Nanobody mutations against a Lachnospiraceae acyl carrier protein

A serine at the start of a helix, between an aspartate and a leucine, is the landmark of this site. The target is an acyl carrier protein from Lachnospiraceae, and in this family that serine normally bears the phosphopantetheine arm that holds acyl chains. The binder is a nanobody of 122 residues. All structures and binding effects here are model predictions, and none is an experimental finding.

Target sequence: MERNEVFEKMMEICKDVFDDDKLVVTEATTAADVEGWDSLTHLSLVNELEETFEVAFTLDEVTGSKNLGELLNALMKHIAEK

Starting nanobody: QVQLQESGGGLVQAGGSLRLSCAASGNILIILDSGWYRQAPGKERELVAGINFLGIIKYADSVKGRFTISRDNAKNTVYLQMNSLKPEDTAVYYCAVRVLLRTNSFDSTDYWGQGTQVTVSS

Here is the predicted structure of the unmutated complex.
Amino acid sequence: MERNEVFEKMMEICKDVFDDDKLVVTEATTAADVEGWDSLTHLSLVNELEETFEVAFTLDEVTGSKNLGELLNALMKHIAEK
Amino acid sequence: QVQLQESGGGLVQAGGSLRLSCAASGNILIILDSGWYRQAPGKERELVAGINFLGIIKYADSVKGRFTISRDNAKNTVYLQMNSLKPEDTAVYYCAVRVLLRTNSFDSTDYWGQGTQVTVSS
């Protein structure tokens, strides 16, 4: 899958997880930029990405991603390794 | 088990400062959230300041500009610097942490300190 296709799916997952159908995000978006993005919803986002793309993130990837772009980088790596 | 060790409370005159510390120890995989709550007699426990692993910091409106939360991840310790203290800040202050229990289920558990009294005299 192409990076832009994966990110489009990630954006839709973000809308659902953060309960904001009007949410607009970019790869630079951080938790500080999003109302409703806290530790628990972060874990929900990770879980939804793991289920959607059939991958498993490492703990370091879950806790160390500073923005959506870094999380996307980790996701693309795992997709490529399947 | 996780244990919390609080320190730094006491009696101080209005306008003074105190620094609270809360050290977490035990089988900690990761601390997701940590923070300070307070409860004055006859009032509900309220969040004073919190910090999570994503770097998000929150303060109660009544303490903004006067209190600063910080953490030392190497020591699993959270601090509350309390400046310009007012009699209204008098309360029992509780440290609380939320920790991750399992990597594959992302379940979390909250732990609370025993509380430390802060008394601000006029």
């Amino acid at each position: 899958m192409e990076r832009n296709e994966v990110f489009e799916k990630m954006m839709e997952i973000c809308k659902d997880v953060f309960d904001d159908d009007k949410l607009v995000v970019t790869e630079a978006t951080t938790a500080a930029d999003v109302e409703g993005w806290d530790s628990l919803t972060h874990l929900s986002l990770v879980n939804e990405l793991e289920e959607t793309f059939e991958v498993a993130f490492t703990l370091d990837e879950v806790t160390g991603s500073k923005n959506l772009g870094e999380l996307l980088n980790a996701l693309m790596k795992h997709i490529a390794e399947k | 088990q996780v244990q919390l060790q609080e320190s730094g409370g006491g009696l101080v005159q209005a306008g003074g400062s105190l620094r609270l510390s809360c050290a977490a120890s035990g089988n900690i995989l990761i601390i997701l959230d940590s923070g300070w709550y307070r409860q004055a007699p006859g009032k509900e426990r309220e969040l004073v300041a919190g910090i999570n692993f994503l770097g998000i910091i929150k303060y109660a409106d009544s303490v903004k500009g006067r209190f600063t939360i910080s953490r030392d991840n190497a020591k699993n310790t959270v601090y509350l610097q309390m400046n310009s203290l007012k009699p209204e800040d008098t309360a029992v202050y509780y440290c609380a942490v939320r920790v991750l229990l399992r990597t594959n289920s992302f379940d979390s558990t909250d732990y609370w300190g025993q509380g430390t009294q802060v008394t601000v005299s006029s």

Numbering is sequential along each chain and follows no antibody scheme. The landmark serine is target Ser39, and it starts out hydrogen-bonded to Asp33 in the binder's CDR1. In the same loop, Leu29 and Ile30 rest against target Leu59 and Thr63, respectively. CDR2 sets Phe53, Leu54 and Ile56 along the target surface from Thr63 through His42 to Ala31. In CDR3, Arg98 lies against target Leu40, and Phe106 against target Leu43, Val46 and Val62. Each trial makes one binder mutation in the current lead, meaning the best design so far.

Trial 1 is L54A in CDR2. With this mutation, binding is expected to fall sharply relative to the current lead, here the starting design. Leu54 covers target Ala31, Asp38 and His42, whereas the alanine variant has no reliable pose. A lone methyl group probably cannot span that patch. The mutation is dropped.

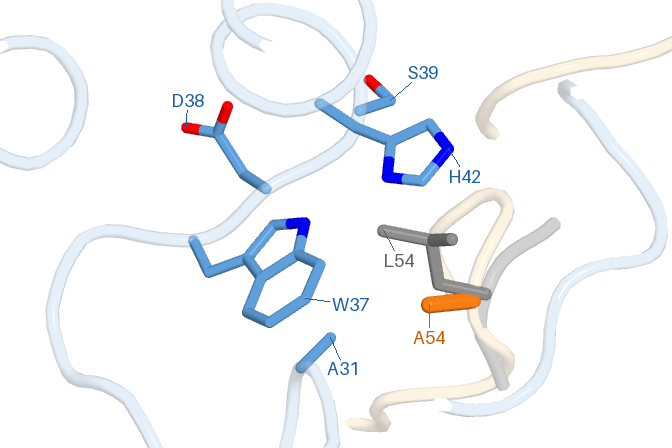
L54A laid onto the earlier pose near target Ala31, Asp38 and His42, with the old side chain gray, the new one orange and target residues blue. Only one of the repeated predictions is pictured each time, with dashes for its possible hydrogen bonds; the text counts only contacts that most of the models share.

Trial 2 is S108T in CDR3. The complex is likely tighter than with the current lead. Serine and threonine both only graze target Leu40, while binder Phe106 gains contact with target Asn47. The branched threonine may steady the loop, though its own contacts do not explain the gain. S108T is carried forward.

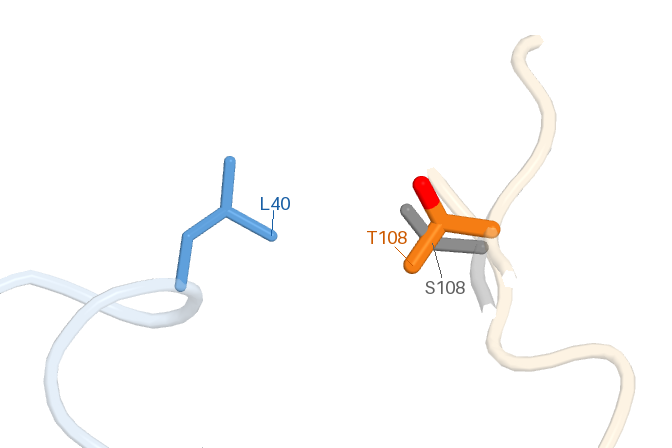
S108T beside target Leu40.

Trial 3 is F53V in CDR2. My read of the prediction is a large loss in affinity. Phe53 lies against target Ser39, His42 and Thr63, and with valine the binder finds no dependable placement. A short, branched side chain presumably cannot replace the broad face of the ring. Phe53 stays.

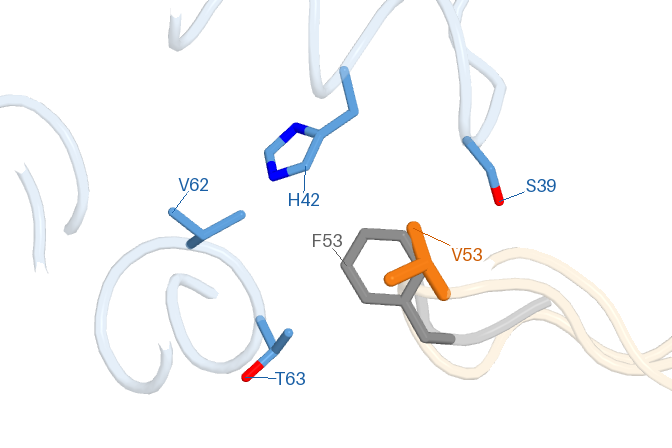
F53V with target Ser39, His42, Val62 and Thr63.

Trial 4 tries F53L at the same position. Binding is expected to decrease greatly relative to the current lead. Leucine keeps the ring's partners, and adds target Leu43 and a backbone hydrogen bond to Ser39. Binder Ile30 and Leu32 find new contacts, but Leu29, Ile30 and Ile56 lose target Leu59, Thr63 and Ala31, respectively. Taken with valine, this suggests that the flat aromatic shape matters beyond simple hydrophobicity. The lead is unchanged.

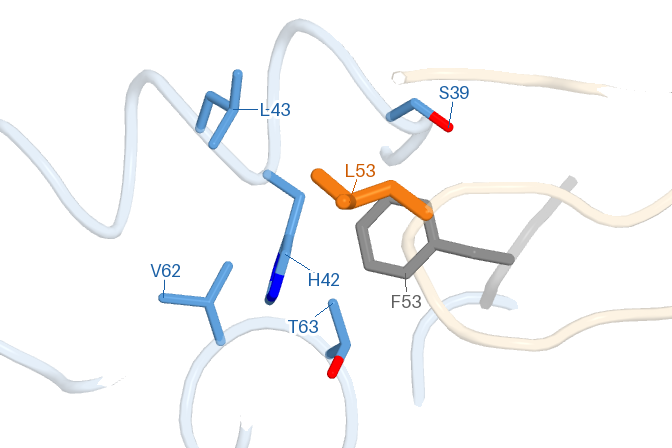
F53L with target Ser39, His42, Leu43 and Thr63.

Trial 5 is L29Y in CDR1. The complex is likely much looser than with the current lead. Tyrosine meets target Leu59 just as leucine does, so the contacts leave the loss unexplained. The larger, more polar ring may fit the loop poorly. Leu29 is retained.

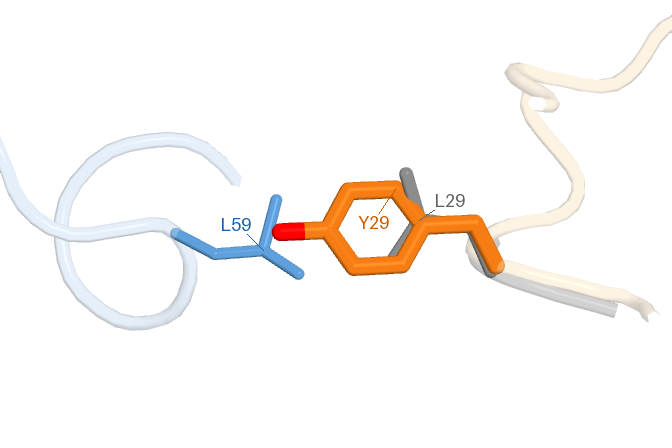
L29Y beside target Leu59.

Trial 6 is L54K in CDR2. The prediction here points to a steep loss in affinity. Leucine's contacts with target Ala31, Asp38 and His42 give way to an uncertain pose, even though lysine could in principle pair with Asp38. Together with the alanine result, this suggests a need for nonpolar bulk. The mutation is discarded.

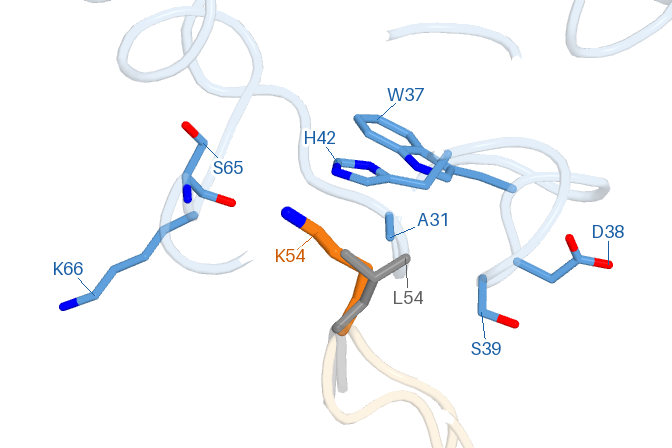
L54K laid onto the earlier pose near target Ala31, Asp38, His42 and Lys66.

Trial 7 is N52V, also in CDR2. Binding is expected to drop far below that of the current lead. Asn52 only brushes target Asp38 and Ser39, yet the valine variant has no trustworthy pose. Such light contact says little about why, but the amide may suit these polar neighbours or help shape the loop that presents binder Phe53 and Leu54. Asn52 stays.

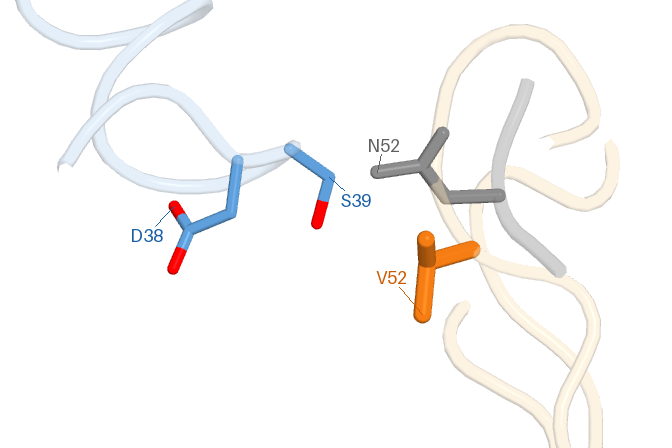
N52V near target Asp38 and Ser39.

Trial 8 is R98W in CDR3. The modelled complex is far looser than with the current lead. Tryptophan keeps arginine's contact with target Leu40 and also reaches Ser39. Binder Leu32 gains target Leu43 and a backbone hydrogen bond to Ser39, while Phe106 loses target Asn47. The rigid ring may crowd this spot, or the positive charge may be missed on an acidic target. Arg98 is kept.

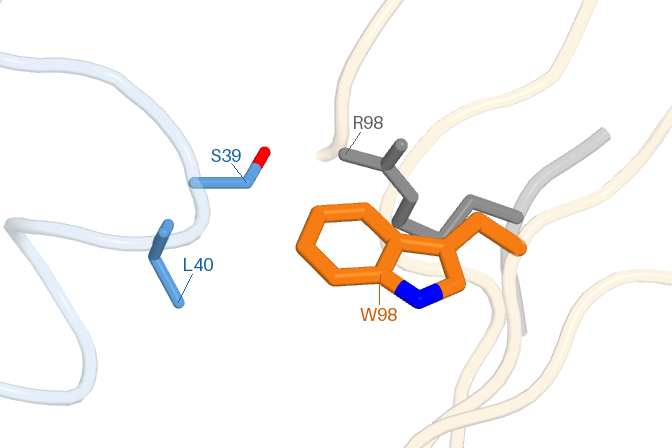
R98W with target Ser39 and Leu40.

Trial 9 is N104G in CDR3. I read this one as a probable gain in affinity. Neither asparagine nor glycine touches the target consistently, so the effect looks indirect. Binder Leu100 gains target Leu43 and Leu59, and Leu32 also meets Leu43, while Leu29 leaves Leu59 and Phe106 stops packing against Asn47. Glycine allows backbone angles that other residues disfavor, which may let CDR3 settle onto the hydrophobic surface. N104G joins S108T in the current lead.

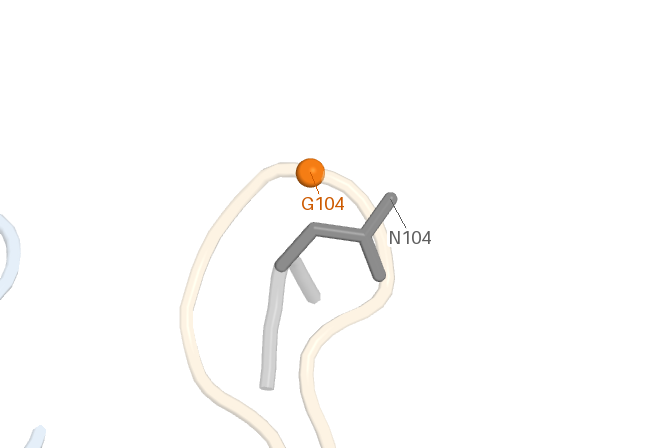
N104G, with no target residue close enough to draw.

Trial 10 is L32M in CDR1. Binding is expected to decrease relative to the current lead. Methionine keeps leucine's contact with target Leu43 and extends to Ser39, which also gains a hydrogen bond from binder Arg98. In CDR2, Phe53 trades target Thr63 for Asp38, and Leu54 trades Asp38 for Ala32. The longer side chain seems to nudge that loop out of a better fit. Leu32 remains.

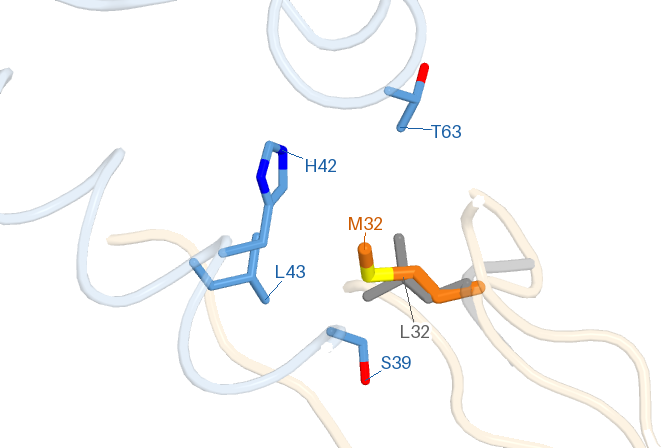
L32M with target Ser39, His42, Leu43 and Thr63.

Trial 11 is D33E in CDR1. The complex is likely much looser than with the current lead. Glutamate preserves the hydrogen bond to target Ser39, and binder Leu29 regains Leu59. In CDR3, however, Arg98 loses target Leu40, Leu100 loses Leu59, and Arg102 loses the salt bridge it makes to target Glu50 in the lead. Keeping the hydrogen bond with an extra methylene may change the spacing between the proteins. The lead stands.

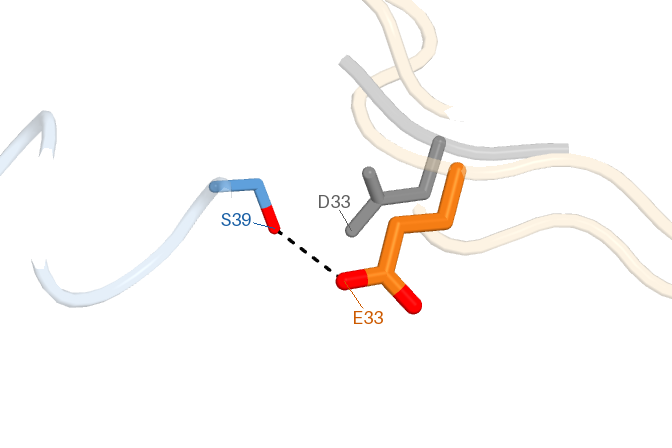
D33E beside target Ser39.

Trial 12 places D33T at the same position. The prediction reads as a heavy loss in affinity. Aspartate hydrogen-bonds to target Ser39, while the threonine variant cannot be placed with confidence. With the longer acid and the shorter, neutral alcohol both faring poorly, the site seems to want a carboxylate at aspartate's reach. Asp33 is retained.

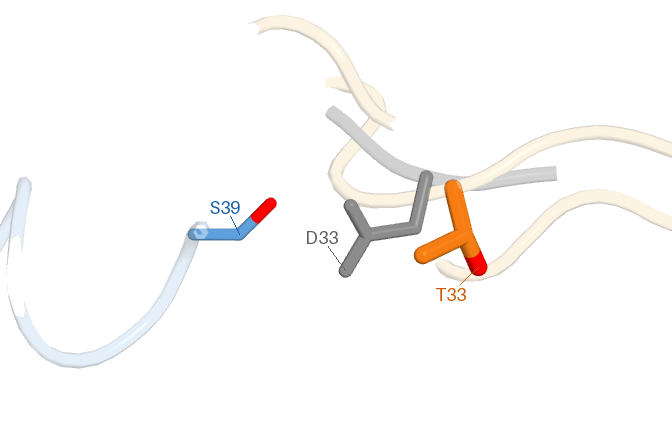
D33T beside target Ser39.

Trial 13 is F106G in CDR3. Binding is expected to weaken greatly relative to the current lead. There, Phe106 nestles among target Val46, Glu50, Phe57, Leu59 and Val62, with a backbone hydrogen bond to Asn47. Glycine makes no lasting contact, binder Leu100 lets go of target Leu43 and Leu59, and the Arg102 salt bridge disappears. The ring appears to anchor the loop around it. The mutation is dropped.

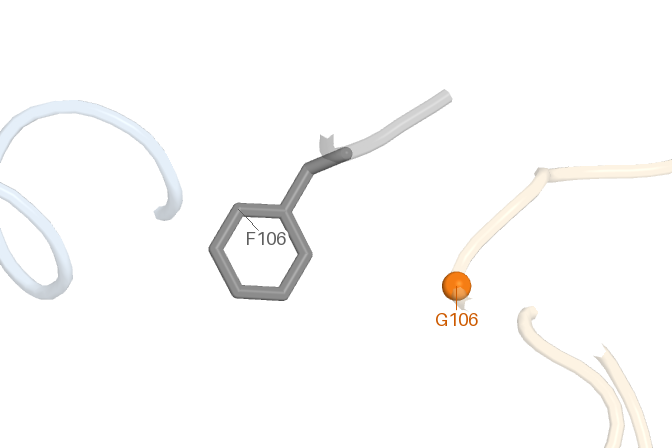
F106G with the old binder laid onto the new pose and no target residue close enough to draw.

Trial 14 is F106K. The modelled complex is far looser than with the current lead. Lysine forms a salt bridge with target Glu50 but gives up the ring's hydrophobic contacts. Binder Arg102 loses Glu50 and Leu100 loses target Leu43 and Leu59, although Leu29 returns to Leu59. As with glycine, the nonpolar hollow seems to go unfilled, and the new charge pair merely replaces an existing one. Phe106 stays.

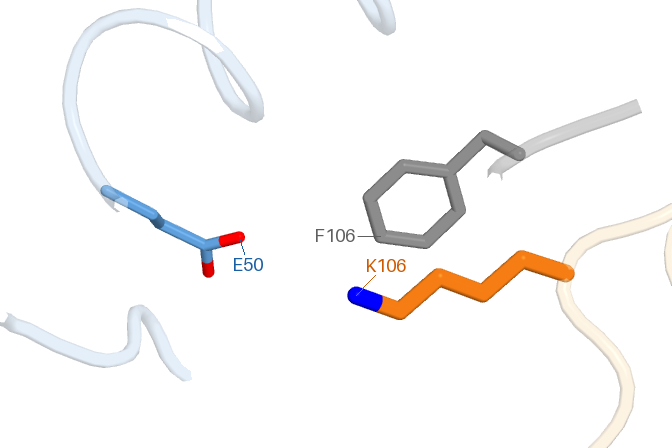
F106K near target Glu50, with the old binder laid onto the new pose.

Trial 15 is D107L in CDR3. My read is a probable loss in affinity. Aspartate lightly touches target Leu43, and leucine makes no stable contact at all. Binder Leu32 and Leu100 come off Leu43, Leu29 replaces Leu100 at target Leu59, and Phe106 packs against Asn47 again. This largely undoes the changes seen with N104G, suggesting that Asp107 supports the loop's shape. It is kept.

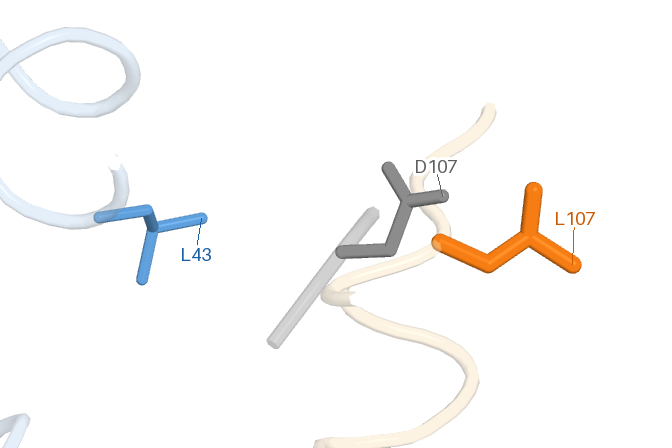
D107L near target Leu43.

Trial 16 revisits F53L in CDR2, now with N104G present. Binding is expected to decrease sharply relative to the current lead. Leucine keeps target Ser39 and His42 and adds Leu43 and a backbone hydrogen bond to Ser39, but loses Thr63. The binder shifts on the target, giving Ile30 and Leu32 new contacts while Arg98 loses target Leu40 and Leu100 loses Leu43 and Leu59. In both backgrounds, the ring seems to set how the nanobody sits. The lead is unchanged.

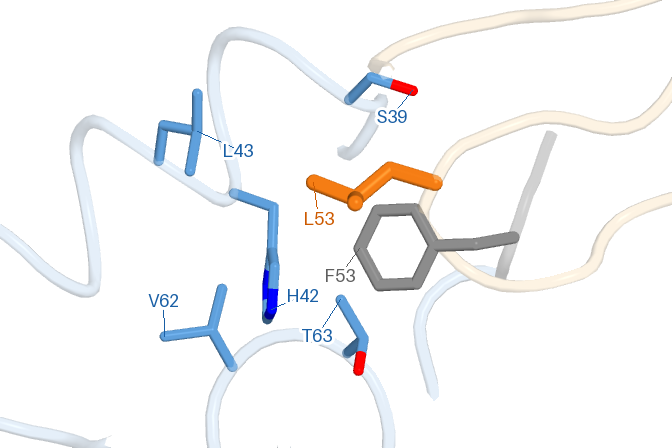
F53L in the N104G background, with target Ser39, His42, Leu43 and Thr63.

Trial 17 is R102Y in CDR3. The complex is likely looser than with the current lead. Arginine's salt bridge to target Glu50 goes, tyrosine finds no regular partner, and binder Leu32 slips off target Leu43. A neutral ring is probably a poor substitute for a positive charge beside this glutamate. Arg102 remains.

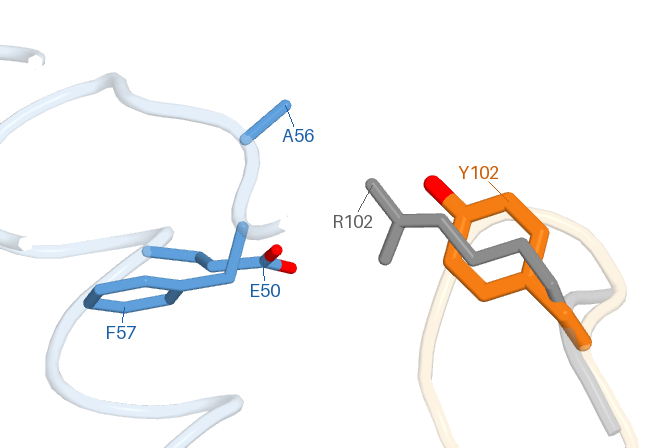
R102Y near target Glu50, Ala56 and Phe57.

Trial 18 is R102P. The prediction suggests a loss in affinity. Proline also gives up the bridge to target Glu50 and stays clear of the target. Binder Leu32 and Leu100 lose target Leu43, and Leu29 takes over Leu59 from Leu100. The missing charge pair is the likely cause shared with tyrosine, and proline's rigid backbone may disturb the loop as well. The mutation is discarded.

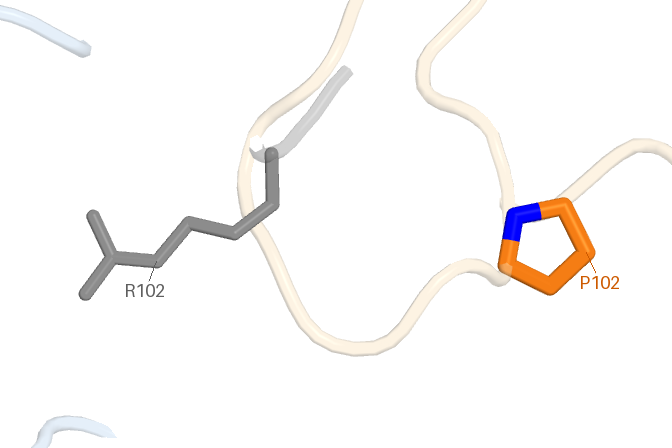
R102P with the old binder laid onto the new pose and no target residue close enough to draw.

The best design overall comes from trial 9 and carries S108T and N104G. It is predicted to bind far better than the starting nanobody, with a confidently modelled interface.

Final nanobody: QVQLQESGGGLVQAGGSLRLSCAASGNILIILDSGWYRQAPGKERELVAGINFLGIIKYADSVKGRFTISRDNAKNTVYLQMNSLKPEDTAVYYCAVRVLLRTGSFDTTDYWGQGTQVTVSS

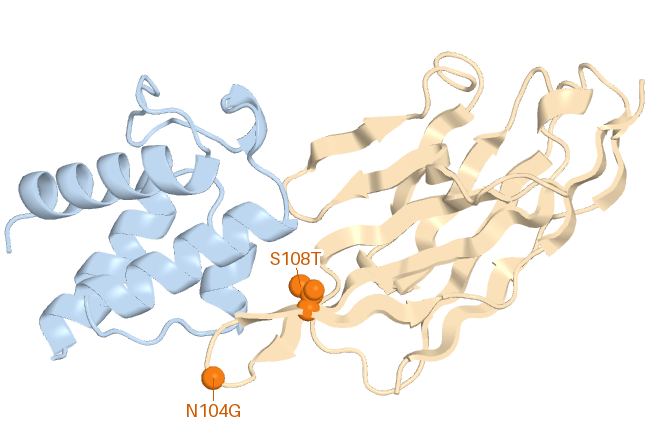
The whole final complex, with the target pale blue, the binder pale orange and the side chains that differ from the start as orange spheres.

Around target Ser39 and His42, the predictions favor a closely fitted set of binder side chains: aspartate at 33 for the hydrogen bond, an aromatic ring at 53 reaching to Thr63, and leucine at 54 over Ala31, Asp38 and His42. On the target's hydrophobic face, they favor Phe106 among Val46, Phe57, Leu59 and Val62, with Leu32 and Leu100 covering Leu43 and Ile30 touching Leu59 and Thr63. Arginines suit the flanks, with Arg98 along target Leu40 and Arg102 paired with Glu50. Positions 30 and 100 are untested, so their roles rest on contacts alone.

The predicted gains come from glycine at 104 and threonine at 108, CDR3 positions with little or no target contact that probably act through loop shape. The predictions argue against shrinking or charging the hydrophobic anchors, lengthening the side chains at 32 and 33, putting large rings at 29 or 98, removing the charge at 102, or swapping the polar Asn52 and Asp107 for hydrophobic residues. They favor keeping the anchors seated together, even where a substitution offers a new hydrogen bond or salt bridge.